# Nanobody substitutions against a Pedobacter HPt domain-containing protein

The target was an HPt domain-containing protein from Pedobacter, possibly a single domain of it.

Target sequence: MPQPNSYTAPEYEYIDLSYIETLSNGDLAFEKEIVEIFIDQILEDLHLLNTNFNEGNFNQLKQSAHYMLPSISILGLENKLKTELEALDTLDAPYKILKKHVHTITMVCQKARKEAISLVHTL

Starting nanobody, numbered sequentially along the chain: EVQLVESGGGLVQPGGSLTLSCAASGFAFSRYLMAWYRQAPGKKRELVAYILGENYLFYMKSVKGRFTISRDNAKNSVYLQMNSLRAEDTAVYYCAAGLPSENELYWGQGTLVTVSS

Predicted structure:
């Protein structure tokens, strides 16, 4: 007979839950709270990142990429964005390449946010 | 070698306050997530609070508004200010440290907090 109320962690394309599961030690209320904070915080992080890029403030772009590292790391996005984050840290890539990296960071984080919103409804 | 040393535990009456401290060594402190966990007898170890960067401050629901986590990167220390203590806060409190990218936590030896009349 099927179990009517069984929770199983879905397989996500972008987010990785293993770190928050380690932190929570199985406490789903904490997992939900962490994911809810990510949903709001990643928007602020992306806004700062894109504002600094669009205004040509490249030293501050590097700083905003560093400020968003907690959000990128808490749901396991670091491995998907390693190349892009390293490029922003060094700032030695051509403008066209930096633009592509900021776009990739933005797209990945937006898709991760969509997955996080879906996840919250299952917690 | 990573070392975390907790202090500040003790016996306190309900409604009282304590400050726990955790001195860290052996790693690049400012890059690490720092956390407090607690374990009451016969219970699972549970996350109480953690701090990562400037913006990731988390508290378990039962302590929110009563406990404050903070860090001092110059002193390689993390703190837990515990106010309005209740009997159910009685536990061994553990300092923990981890890099999010590594899925590992390092643990201190714990400090006992007893909230009793």
């Amino acid at each position: 007979m099927p179990q009517p109320n069984s929770y199983t962690a879905p397989e996500y394309e972008y987010i990785d839950l293993s770190y928050i599961e380690t932190l929570s030690n199985g406490d789903l209320a904490f997992e939900k709270e962490i994911v809810e904070i990510f949903i709001d915080q990643i928007l602020e992080d992306l806004h700062l990142l894109n504002t600094n890029f669009n205004e040509g403030n490249f030293n501050q772009l590097k700083q905003s990429a560093h400020y968003m590292l907690p959000s990128i790391s808490i749901l396991g996005l670091e491995n998907k964005l390693k190349t892009e984050l390293e490029a922003l840290d060094t700032l030695d890539a051509p403008y066209k390449i930096l633009k592509k990296h900021v776009h990739t960071i933005t797209m990945v984080c937006q898709k991760a946010r969509k997955e996080a919103i879906s996840l919250v409804h299952t917690l | 070698e990573v070392q975390l040393v907790e202090s500040g535990g003790g016996l306190v009456q309900p409604g009282g306050s304590l400050t726990l401290s955790c001195a860290a060594s052996g790693f690049a402190f400012s890059r690490y997530l720092m956390a407090w966990y607690r374990q009451a007898p016969g219970k699972k170890r549970e996350l109480v609070a953690y701090i990562l960067g400037e913006n990731y401050l988390f508290y378990m629901k039962s302590v929110k508004g009563r406990f404050t986590i903070s860090r001092d990167n110059a002193k390689n220390s993390v703190y837990l200010q515990m106010n309005s203590l209740r009997a159910e806060d009685t536990a061994v409190y553990y300092c923990a440290a981890g890099l999010p990218s590594e899925n590992e936590l390092y643990w201190g030896q714990g400090t006992l907090v007893t909230v009793s009349s």

All structures and binding effects here were computed, and would need experiments to confirm them.

## Round 1: Y56L

The predicted outcome of Y56L for target engagement was a large loss. In the binder's CDR2, Y56 had rested against target I37, Q41, P70, S71 and I74 and hydrogen-bonded to S71. The leucine variant could not be placed reliably, perhaps for want of the ring and hydroxyl. The starting design remained the baseline.

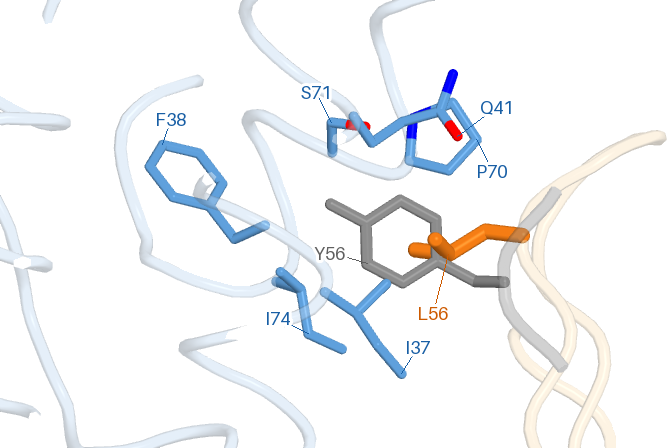
Y56L, with the old side chain gray, the new one orange, and target I37, F38, Q41, P70, S71 and I74 blue. Each close-up shows one of several predicted models, with close polar atoms joined by dashes; only those that persist from model to model count as bonds in the text.

## Round 2: F58G

For the F58G variant, predicted binding improved greatly. F58 in CDR2 had leaned on target I37, whereas glycine only grazed target F30 and E33. Binder Y56 exchanged its hydrogen bond to target S71 for bonds to the backbone of I34 and F38. Removing the ring may have let the loop settle more comfortably. F58G entered the baseline.

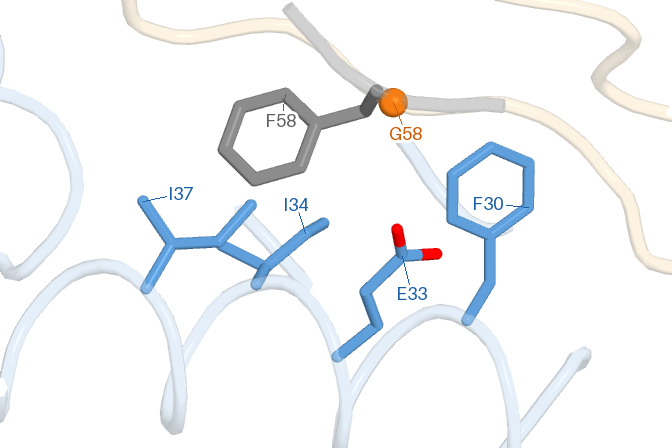
F58G beside target F30, E33, I34 and I37.

## Round 3: L33Y and Y50R

Placed in the baseline, L33Y with Y50R seemed highly unfavorable to modelled binding. Position 33 in CDR1 kept target L23 but lost Y19. In CDR2, R50 retained target F30 and hydrogen-bonded to the L23 backbone, but gave up I34. A charge may suit this hydrophobic patch poorly, although neither substitution was isolated. Both were dropped.

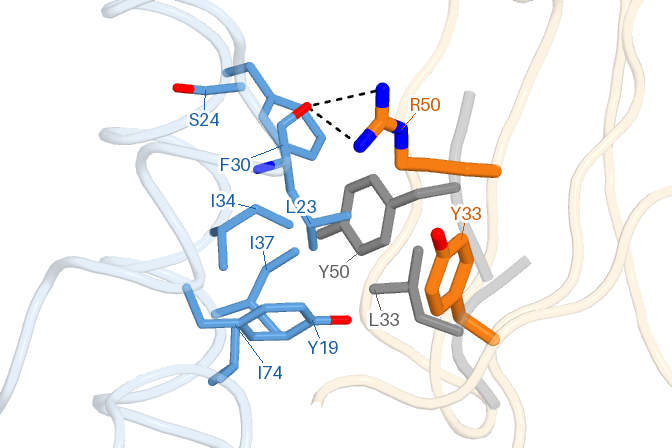
L33Y and Y50R near target Y19, L23, F30 and I34.

## Round 4: Y50W

Y50W in the binder was expected to lower affinity sharply. Tyrosine had covered target L23, F30 and I34; tryptophan left L23 and extended to E33 and I37. Binder Y56 also lost its packing against target F38 and its bond to I34, suggesting that the larger ring disturbed the neighboring fit. Y50 stayed.

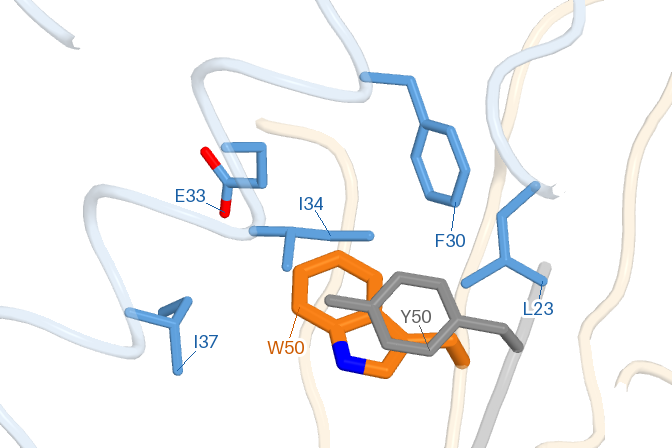
Y50W among target L23, F30, E33, I34 and I37.

## Round 5: Y56V

With Y56V applied, predicted binding was greatly reduced. Valine merely brushed target I37, Q41 and S71, replacing tyrosine's broad packing and its hydrogen bonds to the target backbone. It was probably too short to fill the site, and was not kept.

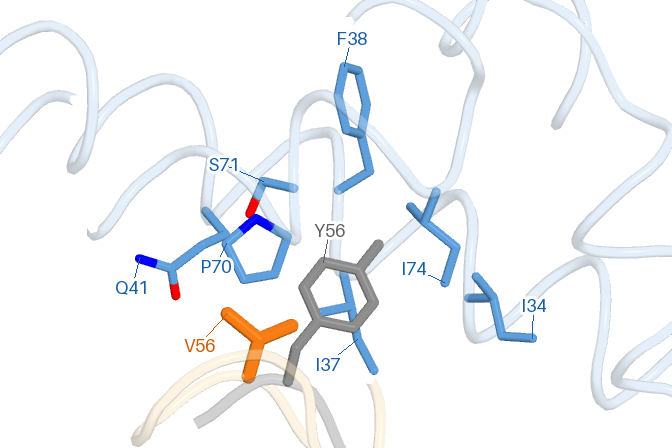
Y56V with target I37, Q41, S71 and their neighbors.

## Round 6: L52I

L52I was flagged for a large predicted affinity loss. This CDR2 residue still met target P70 and I74. Elsewhere, binder R45 and Y56 lost hydrogen bonds to target N25 and I34, respectively, and binder Y50 left target L23, although other contacts formed. Branching closer to the backbone may have shifted the binder. The baseline kept leucine.

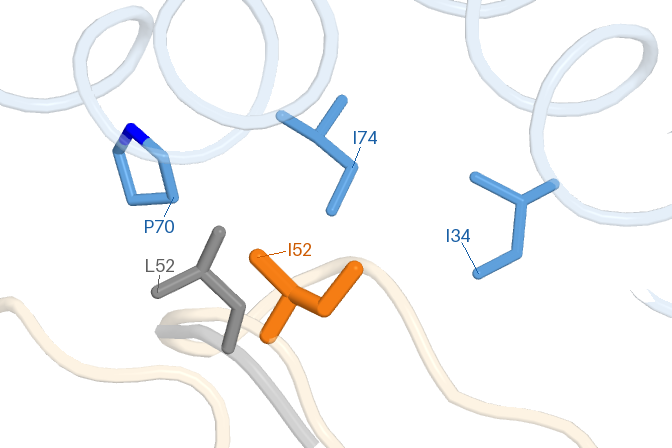
L52I beside target I34, P70 and I74.

## Round 7: Y56I

The computed outcome of Y56I for target engagement was a large loss. Of the target residues that tyrosine had lain against, isoleucine retained only P70, and the hydrogen bonds disappeared. Hydrophobic character alone appeared insufficient here, and Y56 remained.

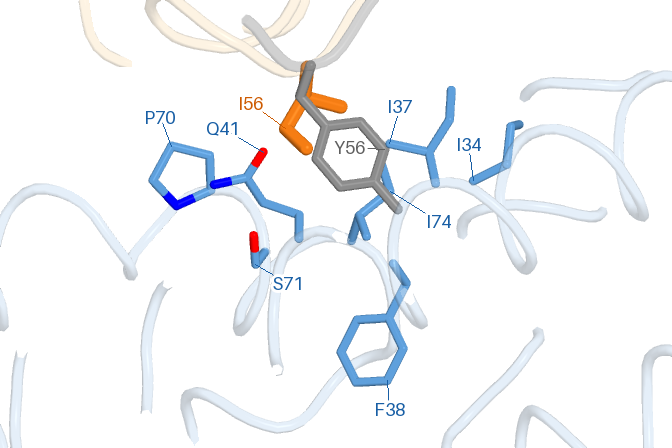
Y56I facing target I37, F38, P70, S71 and I74.

## Round 8: G58R

For the G58R variant, predicted binding deteriorated severely. Glycine had sat at the edge of target F30 and E33, and arginine yielded no dependable binding geometry. Together with round 2, this suggested little room for bulk at position 58. Glycine was retained.

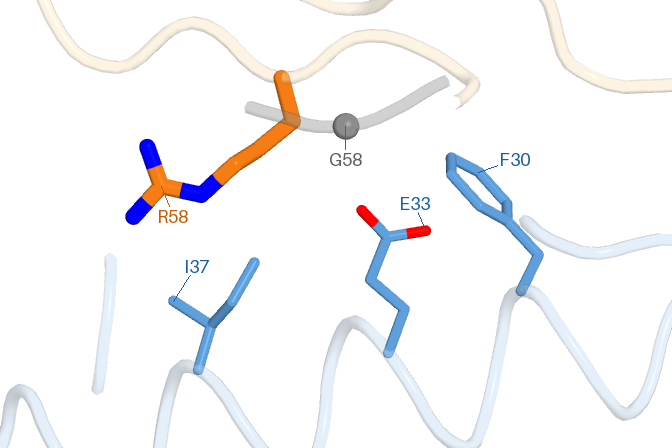
G58R near target F30, E33 and I37.

## Round 9: L33I and Y59K

L33I with Y59K appeared strongly unfavorable to modelled binding. L33 had nestled against target Y19 and L23, while Y59 in CDR2 had skimmed target F30 and E33. The variant's placement was too uncertain for contacts to explain the loss or assign it to either substitution. Neither was kept.

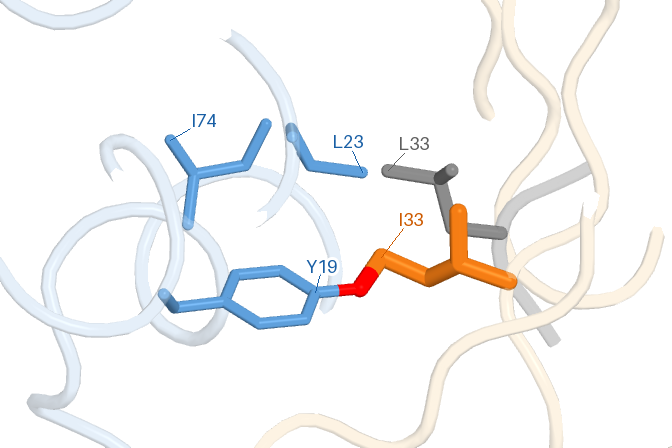
L33I with target Y19, L23 and I74.

## Round 10: Y56W

Y56W was expected to lower affinity substantially. Tryptophan preserved the packing against target I37, F38, P70, S71 and I74, but lacked tyrosine's hydrogen bonds. Binder G98 gained a backbone bond to target Y19, while binder Y50 lost target L23. The site seemed to need tyrosine's particular shape or hydroxyl, and the baseline stood.

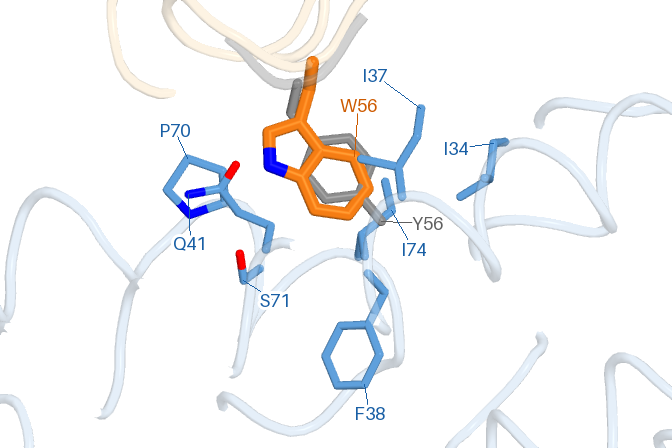
Y56W against target I37, F38, P70, S71 and I74.

## Round 11: L33F and G98W

With L33F and G98W applied, predicted binding was reduced. F33 traded target Y19 for I74 while keeping L23. In CDR3, W98 reached target Y19, S73 and I74, where glycine had hardly met Y19. These additions may not have offset the separation of binder Y50 from target L23 and of binder Y56 from target F38. The pair was dropped.

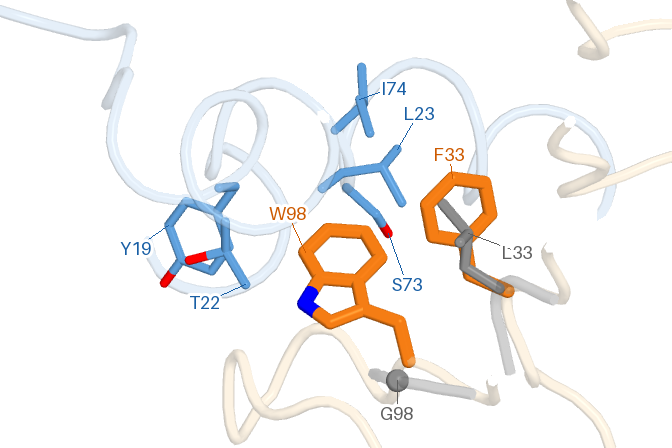
L33F and G98W near target Y19, T22, L23, S73 and I74.

## Round 12: L33F and N55S

L33F with N55S was flagged for a predicted affinity loss. S55 in CDR2 hydrogen-bonded to target Q41, where asparagine had lacked a stable partner. However, F33 lost target Y19, binder Y50 left target L23, and binder Y56 lost its bonds to the target backbone. Those losses plausibly outweighed the new bond, and neither substitution was kept.

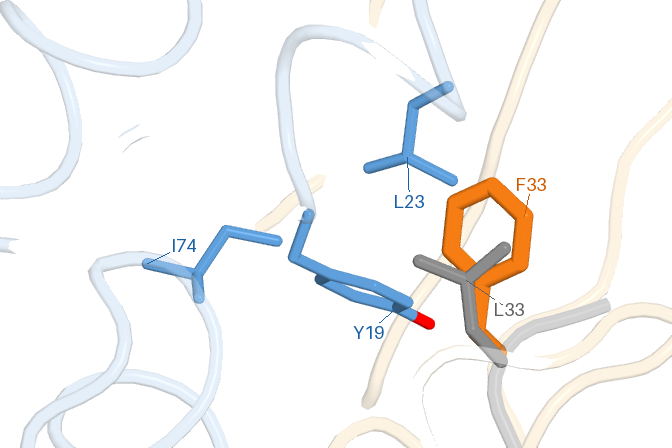
L33F beside target Y19, L23 and I74.

## Round 13: L57Y

The predicted outcome of L57Y for target engagement was an improvement. Both side chains at this CDR2 position only grazed target I37, so the effect was probably indirect. Binder N55 met target Q41, the binder's G98 backbone bonded to target Y19, and binder Y56 switched its hydrogen bonding from the target backbone to S71. L57Y joined F58G in the baseline.

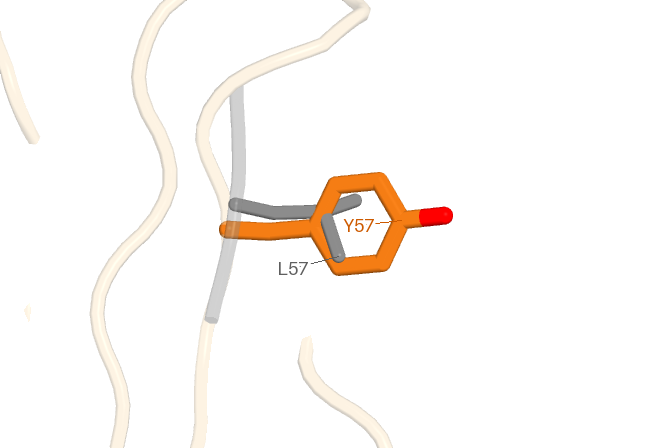
L57Y, with no target residue near enough to be drawn.

## Round 14: N55K and P100Q

For the variant with N55K and P100Q, predicted binding improved. K55 stayed against target Q41, though without asparagine's hydrogen bond. In CDR3, Q100 kept proline's contacts with target Y19 and S73 and extended to G76 and E78. The longer polar side chain may have suited this edge of the site, but its contribution was not isolated. Both substitutions entered the baseline.

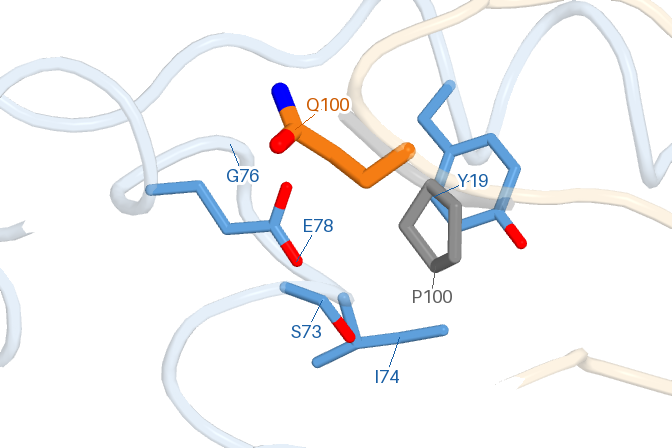
P100Q with target Y19, S73, I74, G76 and E78.

## Round 15: L52T and N103Q

In the new baseline, L52T with N103Q seemed highly unfavorable to computed binding. T52 kept target P70 and hydrogen-bonded to S71, but lost I74. In CDR3, Q103 made no lasting contact, whereas asparagine had brushed target S18, Y19 and T22. Binder L33, Y50 and Y56 lost target Y19, L23 and P70, respectively, suggesting a rearrangement that new contacts elsewhere did not repay. Both were dropped.

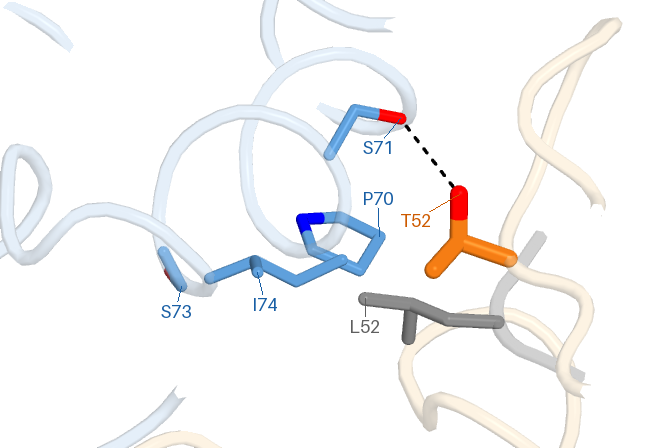
L52T beside target P70, S71, S73 and I74.

## Round 16: L33V and Y50F

L33V with Y50F was expected to lower affinity. V33 still reached target Y19 and L23, while F50 held target F30 and I34 but lost L23. Either the missing hydroxyl or the shorter aliphatic side chain could have loosened the fit. The baseline was unchanged.

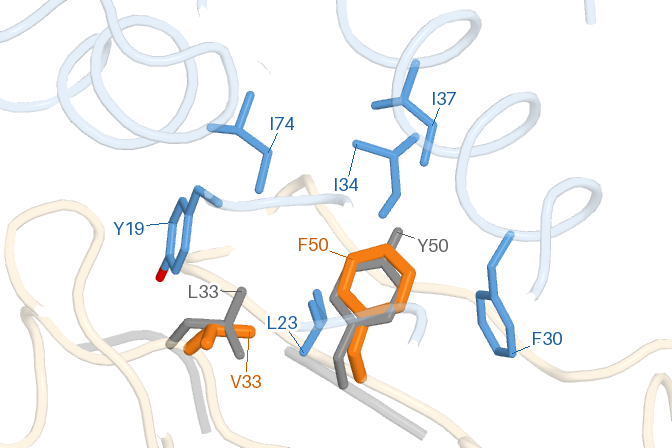
L33V and Y50F near target Y19, L23, F30 and I34.

## Round 17: L33F

With L33F applied alone, predicted binding was greatly reduced. The ring kept target L23 but exchanged Y19 for F30. Despite some new CDR3 contacts, binder L47 and Y50 lost target L23, and binder Q100 lost target E78. Phenylalanine probably crowded the cluster around target L23, and leucine stayed.

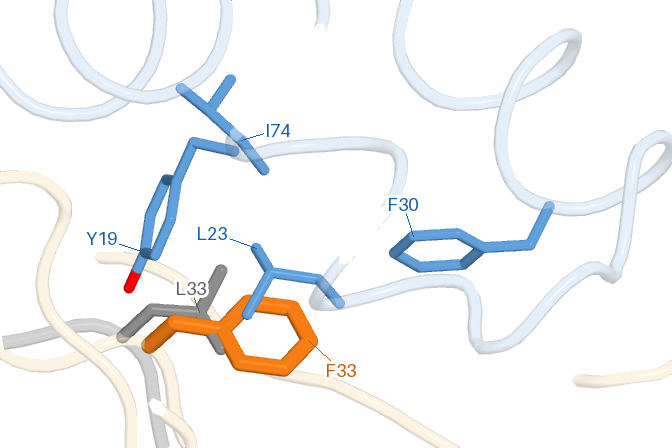
L33F among target Y19, L23, F30 and I74.

## Round 18: N103L

N103L was flagged as making little difference to predicted affinity. Leucine settled against target S18, replacing faint contacts with S18, Y19 and T22. The position appeared peripheral, and the baseline kept asparagine.

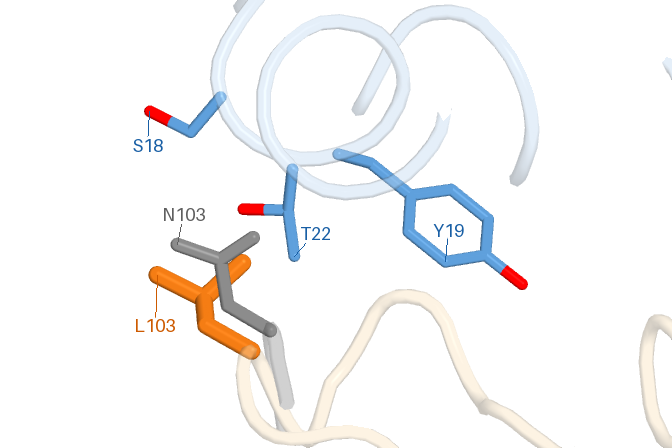
N103L beside target S18, Y19 and T22.

## Final design and target preferences

The best design carried N55K, L57Y, F58G and P100Q, and was predicted to bind far better than the start, with a confidently modelled interface.

Final sequence: EVQLVESGGGLVQPGGSLTLSCAASGFAFSRYLMAWYRQAPGKKRELVAYILGEKYYGYMKSVKGRFTISRDNAKNSVYLQMNSLRAEDTAVYYCAAGLQSENELYWGQGTLVTVSS

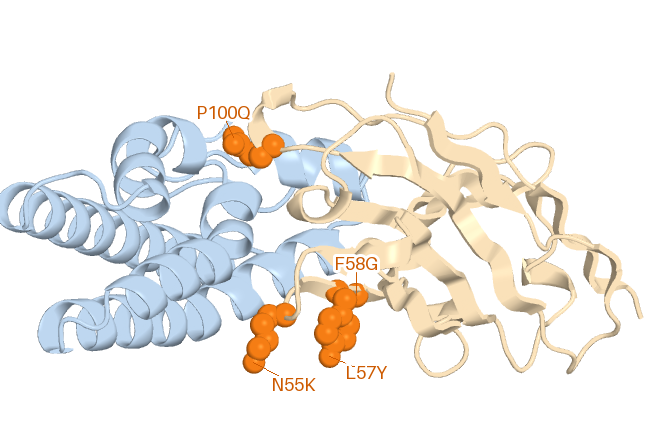
The final complex, with the target pale blue, the binder pale orange and the substituted side chains as orange spheres.

The predictions favored a closely fitted hydrophobic center built from binder L33, Y50, L52 and Y56. Tyrosine at 56 combined broad packing around target I37, F38, P70 and I74 with hydrogen bonding, and neither aliphatic residues nor tryptophan could replace it. Leucine was preferred at 33, against target Y19 and L23, and at 52, against target P70 and I74. Tyrosine at 50 spanned target L23, F30 and I34, and many poorer variants lost its L23 contact. Framework residues added support, including binder Y37 bonded to the target L23 backbone and binder K64 in a salt bridge with target E33.

Around that center, the predictions favored glycine at binder position 58, tyrosine at 57, and K55 together with Q100. They disfavored bulk at 58, aromatic rings at 33, tryptophan at 50 and β-branched residues at 52. Extra contacts generally did not help when the central packing was disturbed.